Designing a minibinder against TraJ

The target is the conjugal transfer protein TraJ from Enterobacteriaceae, possibly one domain of it.

Target sequence: MVIIDPIYITHLRKIFPEISEAKLEVLTLFVYGMARKNIATLKGVSVQAVSKSLRELCDIYGVSNHDGLKTIYAIRLDLHNHLDLCS

Starting binder sequence: MSIIERARAFAAAPTEGATPEEIDAILDAANDLMDELLERIFRLKREIGAGAGLRRARRELRELESIYDEALERYNRLFHLRGRLEARRRFLQ

This is the structural model for those sequences.
């Protein structure tokens, strides 16, 4: 099942090249405000599997909690948009 | 009861004959425990990364990570068991 538009996910993978597509989907859904339980239902996994994925993302990006991921996401998108527009 | 004792009890608890509804209750009760374990693990990682490299903190982190992994494995087994039992119930109806 396609959760995020393939064209959009392809662009997101350029912004977040260090993580798998599966992790990127979890990250994106979480950043846009979907509760862990709803992400879990949508992906057909346990809520604790989602929690582990979010914490692994925290390790990868060096943030101390899940909310820090929202900041990283926003900065990466903003930087990518500025660099793309200027190139 | 300490968080470590609670986590070990969850990881070892028998589930023979449980209904999907009983499993749901077990998983719901375990969610706060699992979230608390994960928060303690990350708090310790931050303290160690900030230079608080006490031998006791590193030992506690390894213990918490081991228990968390066992509890998560159990959680996911129950999650999948619940799905199988529900599917079986619907097939038999």
């Amino acid at each position: 099942m396609v959760i995020i538009d393939p064209i959009y996910i392809t662009h997101l993978r350029k912004i977040f090249p260090e993580i798998s597509e599966a992790k990127l989907e979890v990250l994106t859904l979480f950043v846009y405000g979907m509760a862990r339980k709803n992400i879990a239902t949508l992906k057909g996994v346990s809520v604790q599997a989602v929690s582990k994925s979010l914490r692994e993302l925290c390790d990868i990006y060096g943030v101390s909690n899940h909310d820090g991921l929202k900041t990283i996401y926003a900065i990466r998108l903003d930087l990518h948009n500025h660099l793309d527009l200027c190139s | 009861m300490s968080i470590i004792e609670r986590a070990r009890a969850f990881a070892a608890a028998p589930t023979e004959g449980a209904t999907p509804e009983e499993i749901d209750a077990i998983l719901d009760a375990a969610n706060d425990l699992m979230d608390e374990l994960l928060e303690r693990i990350f708090r310790l990682k931050r303290e160690i990364g900030a230079g608080a490299g006490l031998r006791r903190a590193r030992r506690e982190l390894r213990e918490l990570e081991s228990i968390y992994d066992e509890a998560l494995e159990r959680y996911n087994r129950l999650f999948h068991l619940r799905g199988r039992l529900e599917a079986r119930r619907r097939f038999l109806q």

Every structure and effect described here comes from computer modelling of the interface, not from measurement.

With glutamate in place of Asn76, in its third helix, does the binder still hold onto the target as well as the starting design does?

Prediction: Yes, and even better. Both side chains hydrogen bond to target Ser46, so that bond alone does not explain the gain. The benefit may lie around target Arg55, which loses its contact with binder Phe42 but gains packing from binder Tyr68 and a salt bridge with binder Asp69. This variant becomes the best design so far.

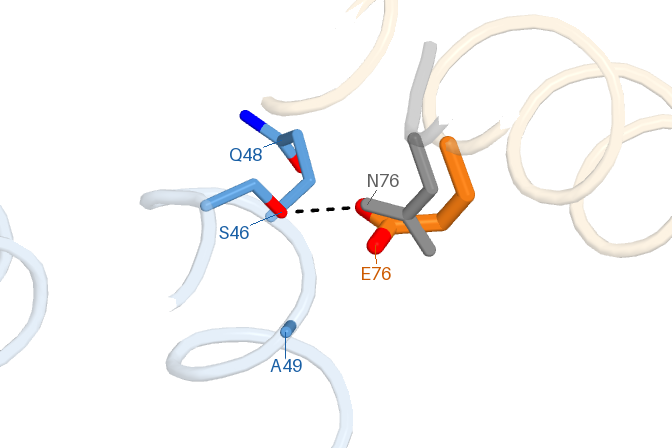
Glutamate (orange) in place of binder Asn76 (gray), with target Ser46, Gln48 and Ala49 in blue. Dashes in these pictures mark polar contacts in a single prediction; the text counts only contacts that most of the models share.

Is a variant with tyrosine in place of Asp35, asparagine in place of Leu38 and serine in place of Phe79 predicted to bind more strongly than the best design so far?

Prediction: No, it appears to bind far more weakly. In the binder's second helix, position 35 loses its salt bridge with target Arg36, and position 38 trades packing against target Arg55 for a hydrogen bond. In the third helix, the small serine loses the ring's contacts with target Val45 and Ser46. No single edit can be blamed, and all three are dropped.

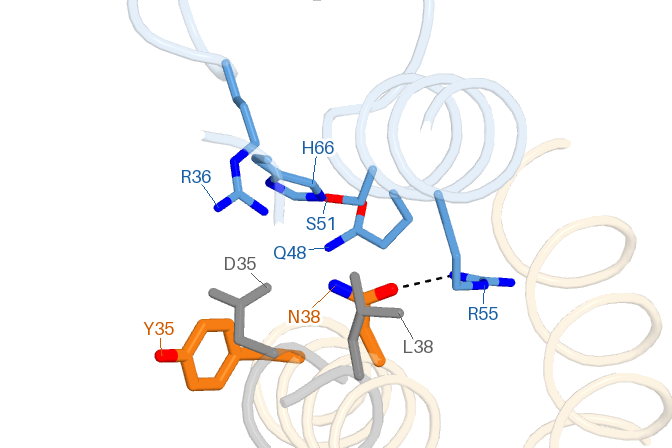
Asparagine in place of binder Leu38 and tyrosine in place of Asp35, with target Arg36, Gln48 and Arg55.

Statement: glutamate in place of binder Phe79 would impair recognition of the target. True?

Prediction: True, recognition would be severely impaired relative to the best design so far. The phenylalanine ring rests against target Val45 and Ser46, a patch that probably suits a nonpolar surface better than a charge. The variant cannot be placed reliably on the target, so its own contacts are unknown. Phe79 stays.

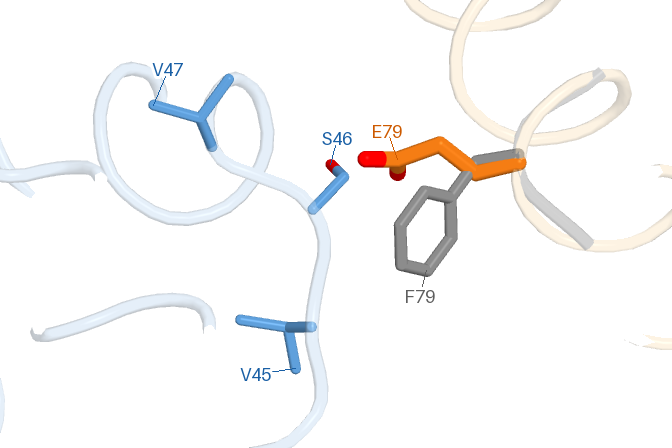
Glutamate in place of binder Phe79, laid onto the earlier pose, with target Val45, Ser46 and Val47.

With arginine in place of Asn31, in its second helix, does the binder hold on as well as the best design so far?

Prediction: No, it holds on much less well. Asn31 hydrogen bonds to target Gln48. A long, positive side chain may fit poorly where that compact amide sits, though the variant yields no dependable arrangement in which to check this. The edit is discarded.

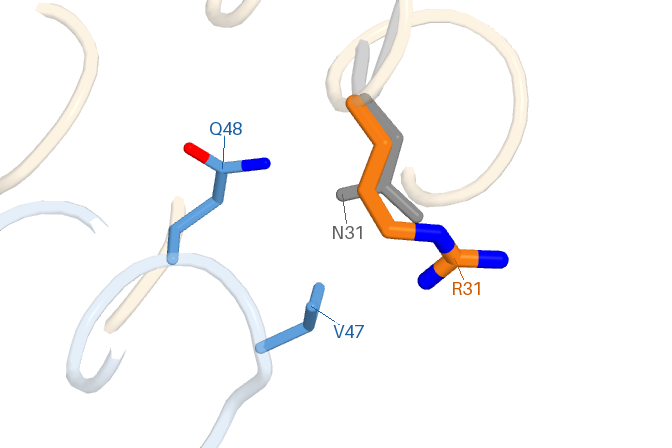
Arginine in place of binder Asn31, laid onto the earlier pose, with target Val47 and Gln48.

Is the variant with aspartate in place of binder Asn31 predicted to bind more strongly?

Prediction: No, it appears to bind much more weakly than the best design so far. The hydrogen bond to target Gln48 gives way to contacts with target Ala35 and Arg36, including a salt bridge, and the binder shifts. Its Leu27 and Asp28 reach target Lys37, while its Met34 leaves target Gln48 and its Phe42 leaves target Asn65 and His66. The new charge seems to draw the binder out of a better position, so Asn31 stays.

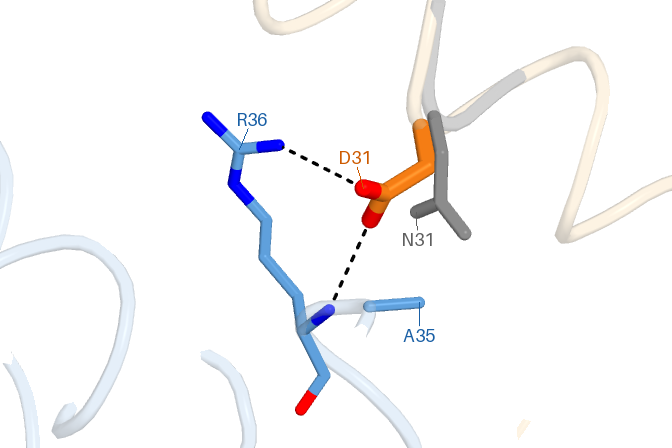
Aspartate in place of binder Asn31, with the old binder laid onto the new pose beside target Ala35 and Arg36.

Statement: a binder with aspartate in place of Asn31, histidine in place of Arg46 and tyrosine in place of Glu76 would recognize the target less well. True?

Prediction: True, it would fall far below the best design so far. The three original residues hydrogen bond to target Gln48, the backbone of Ser64 and Ser46, respectively. Where the variant sits is uncertain. Aspartate at 31 is already harmful alone and may be enough to explain the result, leaving the other two edits hard to judge. None is kept.

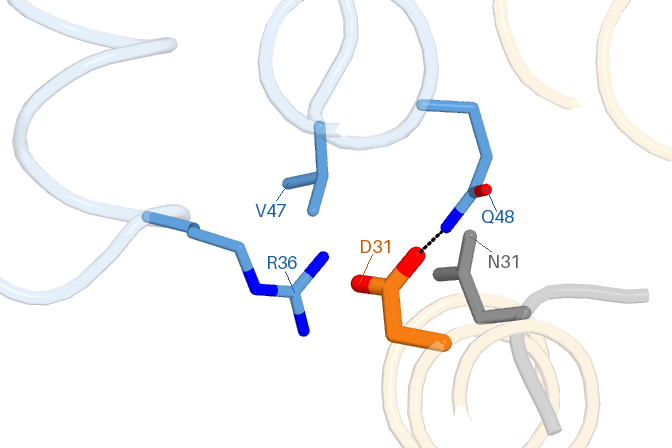
Aspartate in place of binder Asn31, with target Arg36, Val47 and Gln48.

With leucine in place of Phe42, in its second helix, does the binder keep its hold on the target?

Prediction: No, it holds on far less well than the best design so far. The ring lies against target Cys58, Ser64, Asn65 and His66, whereas leucine only grazes Ser64 and His66. Being nonpolar is apparently not enough here, and the ring's breadth seems to matter. Phe42 is retained.

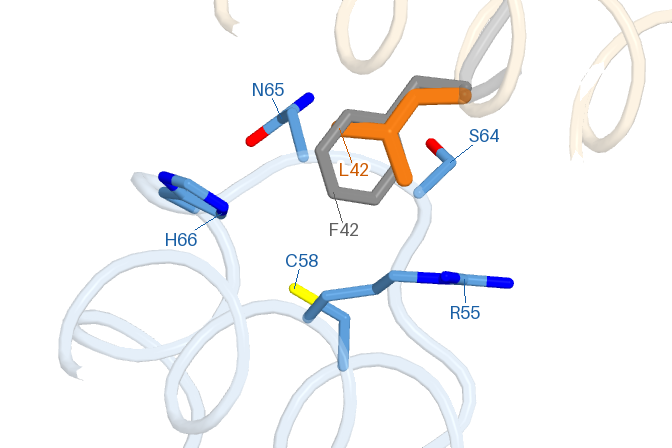
Leucine in place of binder Phe42, with target Cys58, Ser64, Asn65 and His66.

Is a binder with aspartate in place of Leu38, glutamate in place of Arg46 and phenylalanine in place of Leu72 predicted to bind more strongly?

Prediction: Yes, it appears to bind more strongly than the best design so far. Binder Asp38 forms a salt bridge with target Arg55, answering a charge that leucine could only lean against. In the third helix, Phe72 keeps leucine's contacts with target Gln48 and Lys52 and adds Ala49. Binder Glu46 gives up the hydrogen bond to target Ser64 and merely brushes it. Elsewhere, binder Asp35 gains a hydrogen bond to target Gln48, and binder Ile41 and Phe42 settle against Arg55, which loses a salt bridge with binder Glu65. The credit cannot be divided, and all three edits are carried forward.

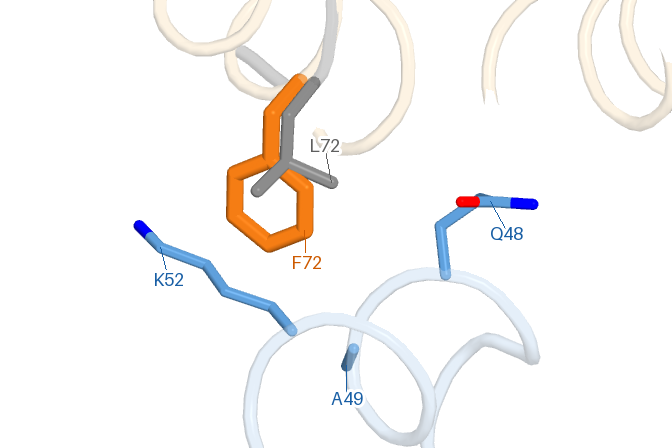
Phenylalanine in place of binder Leu72, with target Gln48, Ala49 and Lys52.

Statement: tryptophan in place of binder Asp35 would impair recognition of the target. True?

Prediction: True, recognition would be poorer than with the best design so far. Aspartate makes a salt bridge with target Arg36 and a hydrogen bond to target Gln48. Tryptophan only lies against Arg36, and binder Ile41 loses touch with target Arg55. Added bulk seems a poor exchange for two polar bonds, and Asp35 stays.

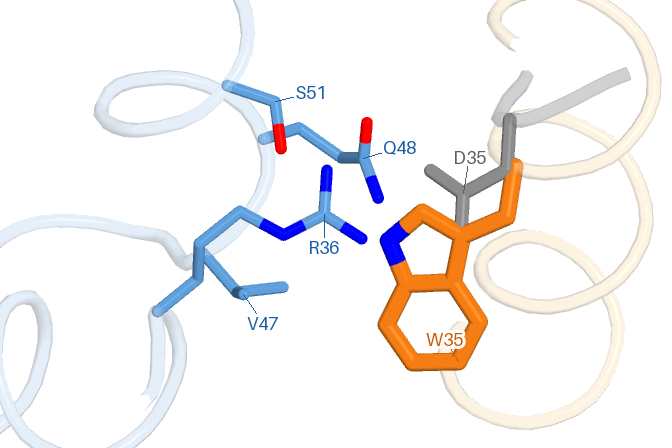
Tryptophan in place of binder Asp35, with target Arg36, Val47, Gln48 and Ser51.

With tryptophan in place of Tyr68, in its third helix, does the binder hold on as well as the best design so far?

Prediction: Yes, and better still. Tyrosine hardly reaches target Gln48 and Lys52, while tryptophan packs against target Lys52 and Arg55. Its larger aromatic face probably suits these long, positive side chains. Neighboring binder Asp69 also gains a salt bridge with Lys52. The edit is carried forward.

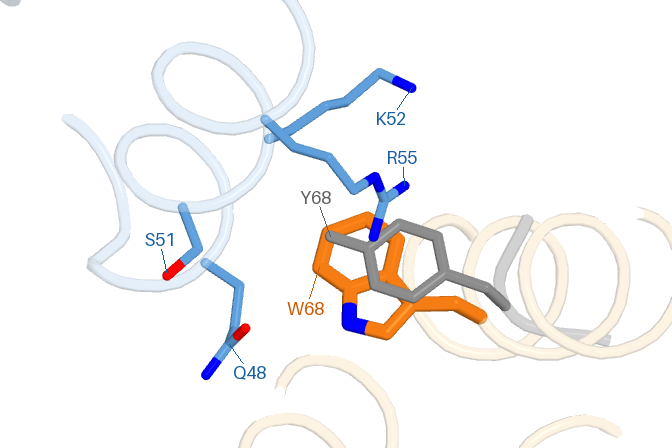
Tryptophan in place of binder Tyr68, with target Gln48, Ser51, Lys52 and Arg55.

Is the variant with glutamine in place of Tyr75, in the binder's third helix, predicted to bind more strongly?

Prediction: No, it appears to bind far more weakly than the best design so far. Tyrosine covers target Ser46 and Gln48. Glutamine still touches Gln48 and makes a backbone hydrogen bond with it, but leaves Ser46, and binder Asn31, Met34 and Asp35 all lose their interactions with Gln48. The ring may help hold that target residue where the second helix can reach it. Tyr75 stays.

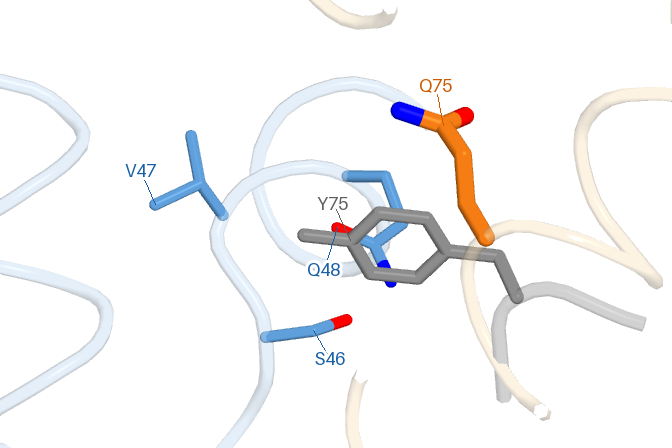
Glutamine in place of binder Tyr75, with target Ser46, Val47 and Gln48.

Statement: a binder with glutamate in place of Asp69, aspartate in place of Glu76 and threonine in place of Phe79 would recognize the target less well. True?

Prediction: True, recognition would be greatly impaired. In the best design so far, Asp69 pairs with target Lys52 and Arg55, Glu76 hydrogen bonds to target Ser46, and Phe79 covers target Val45 and Ser46. The edits preserve charge, so altered reach or the missing ring may be responsible, but there is no trustworthy pose to show which. All three are dropped.

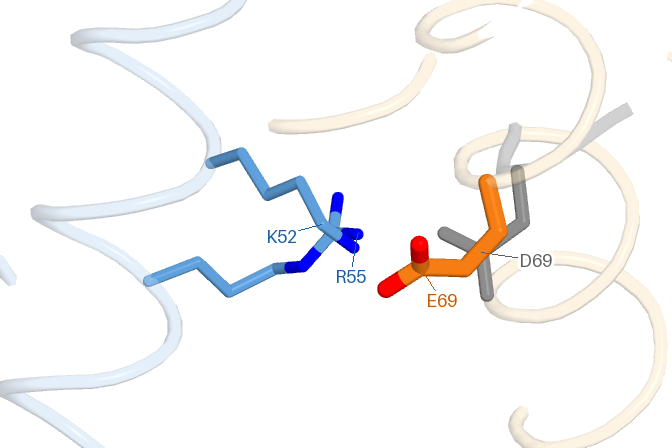
Glutamate in place of binder Asp69, laid onto the earlier pose, with target Lys52 and Arg55.

With tyrosine in place of Phe79, does the binder hold on as well as the best design so far?

Prediction: Yes, about as well. Tyrosine preserves the packing against target Val45 and Ser46 and adds a hydrogen bond to the backbone of Val45. That bond brings no clear benefit, suggesting that the shared ring does the work. Phe79 remains.

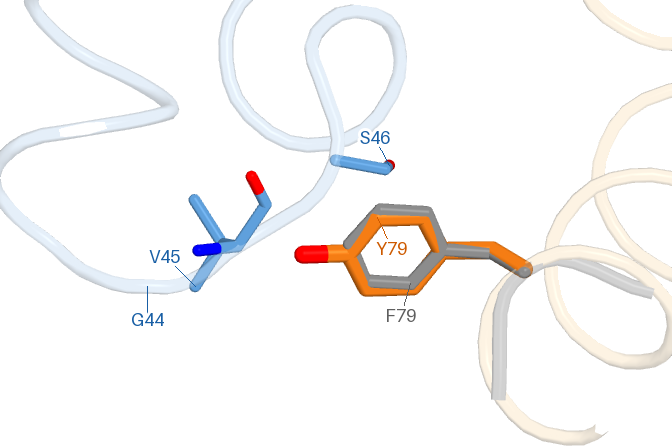
Tyrosine in place of binder Phe79, with target Gly44, Val45 and Ser46.

Is a binder with isoleucine in place of Phe42, asparagine in place of Asp69 and methionine in place of Glu76 predicted to bind more strongly?

Prediction: No, it appears to bind more weakly than the best design so far. Isoleucine keeps contact with target Asn65 and His66 but loses Arg55, Cys58 and Ser64. Neutral asparagine forfeits the salt bridges to target Lys52 and Arg55, and methionine touches target Ser46 without the hydrogen bond. Any of these losses could contribute, and none of the edits is kept.

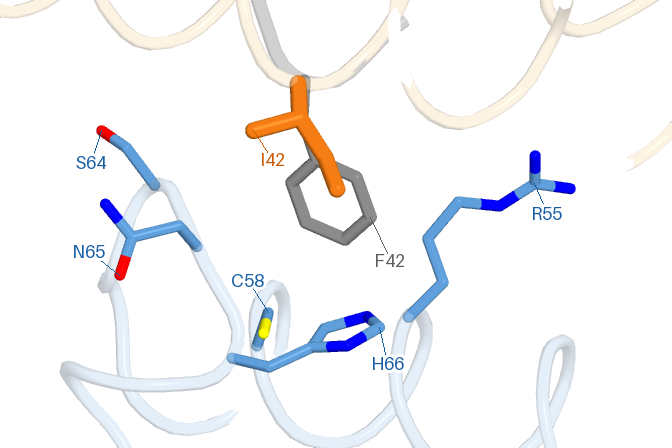
Isoleucine in place of binder Phe42, with target Arg55, Cys58, Ser64, Asn65 and His66.

Statement: alanine in place of binder Glu76 would impair recognition of the target. True?

Prediction: True, the variant would fall short of the best design so far. Alanine's short side chain cannot hydrogen bond to target Ser46 and finds no other lasting contact, which probably accounts for the decline. Glu76 stays.

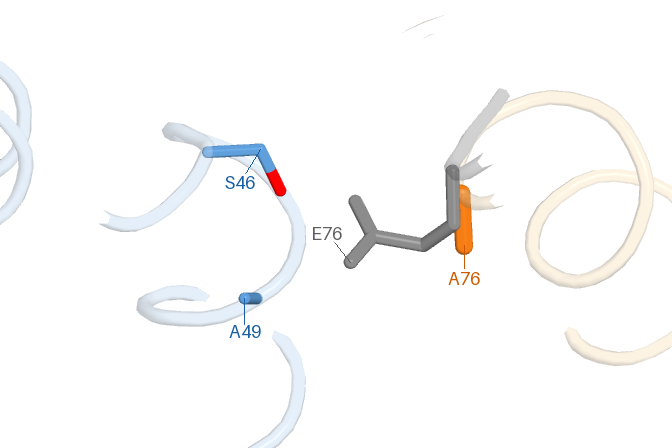
Alanine in place of binder Glu76, with target Ser46 and Ala49.

With methionine in place of Glu76 as its only edit, does the binder hold on as well as the best design so far?

Prediction: No, it holds on less well. Methionine is long enough to rest against target Ser46, but the hydrogen bond is gone. Together with the alanine variant, this suggests that filling the space cannot replace glutamate's polar tip. The edit is dropped.

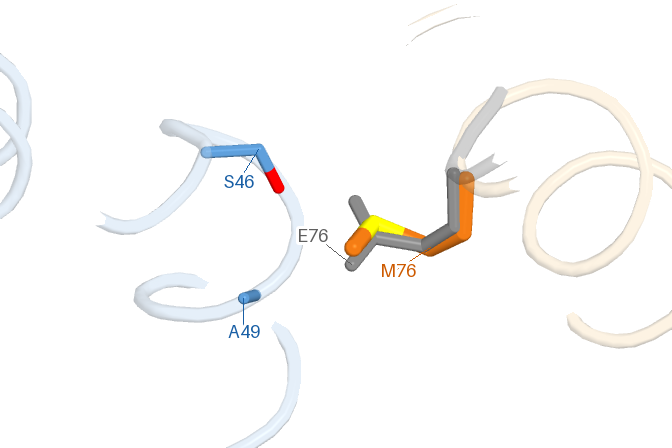
Methionine in place of binder Glu76, with target Ser46 and Ala49.

Is a binder with methionine in place of Phe72, asparagine in place of Tyr75 and methionine in place of Phe79 predicted to bind more strongly?

Prediction: No, it appears to bind much more weakly than the best design so far. The edits remove a row of rings on the third helix that covers target Val45, Ser46, Gln48, Ala49 and Lys52. Losing that broad surface is a plausible cause, although the variant settles into no convincing position and the edits cannot be judged separately. All are discarded.

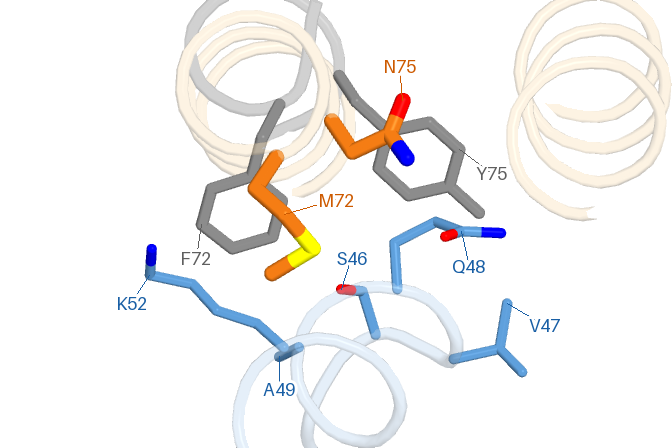
Methionine in place of binder Phe72 and asparagine in place of Tyr75, laid onto the earlier pose, with target Ser46, Gln48, Ala49 and Lys52.

The best design overall has aspartate in place of Leu38, glutamate in place of Arg46, tryptophan in place of Tyr68, phenylalanine in place of Leu72 and glutamate in place of Asn76. It is predicted to bind far better than the starting design, and its interface is modelled with confidence.

Final binder sequence: MSIIERARAFAAAPTEGATPEEIDAILDAANDLMDELDERIFRLKEEIGAGAGLRRARRELRELESIWDEAFERYERLFHLRGRLEARRRFLQ

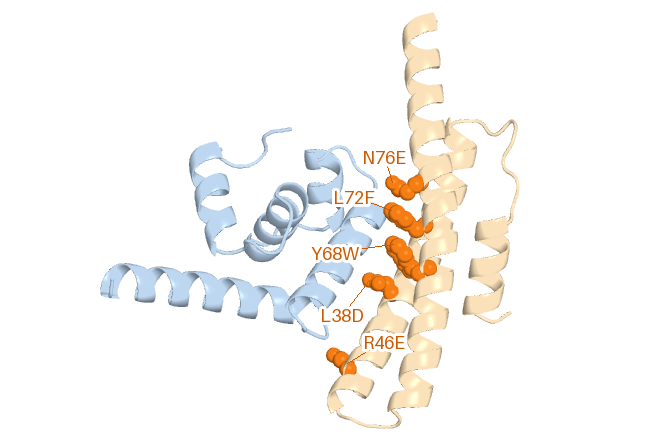
The whole final complex, with the target pale blue, the binder pale orange and the side chains that differ from the start as orange spheres.

Against this target, the predictions favor acids facing its positive side chains and aromatic rings packed alongside them. On the binder's second helix, that means Asp35 for target Arg36, Asp38 for target Arg55, and Phe42 across target Cys58 and Ser64 through His66. Neutral Asn31 and Met34 meet target Gln48, Lys45 pairs with target Asp59, and Glu46 hydrogen bonds to target Asn65 in the final model.

On the third helix, they favor Trp68 and Asp69 against target Lys52 and Arg55, Phe72 and Tyr75 around target Gln48, Glu76 at target Ser46, and phenylalanine or tyrosine at 79 over target Val45. Binder Asp38, Glu46 and Phe72 are supported only as a group, while Met34, Lys45 and Asp69 are never tested alone. The predictions argue against arginine or aspartate at binder position 31, trading the acids at 35 or 76 for nonpolar side chains, and giving up the rings at 42, 75 or 79.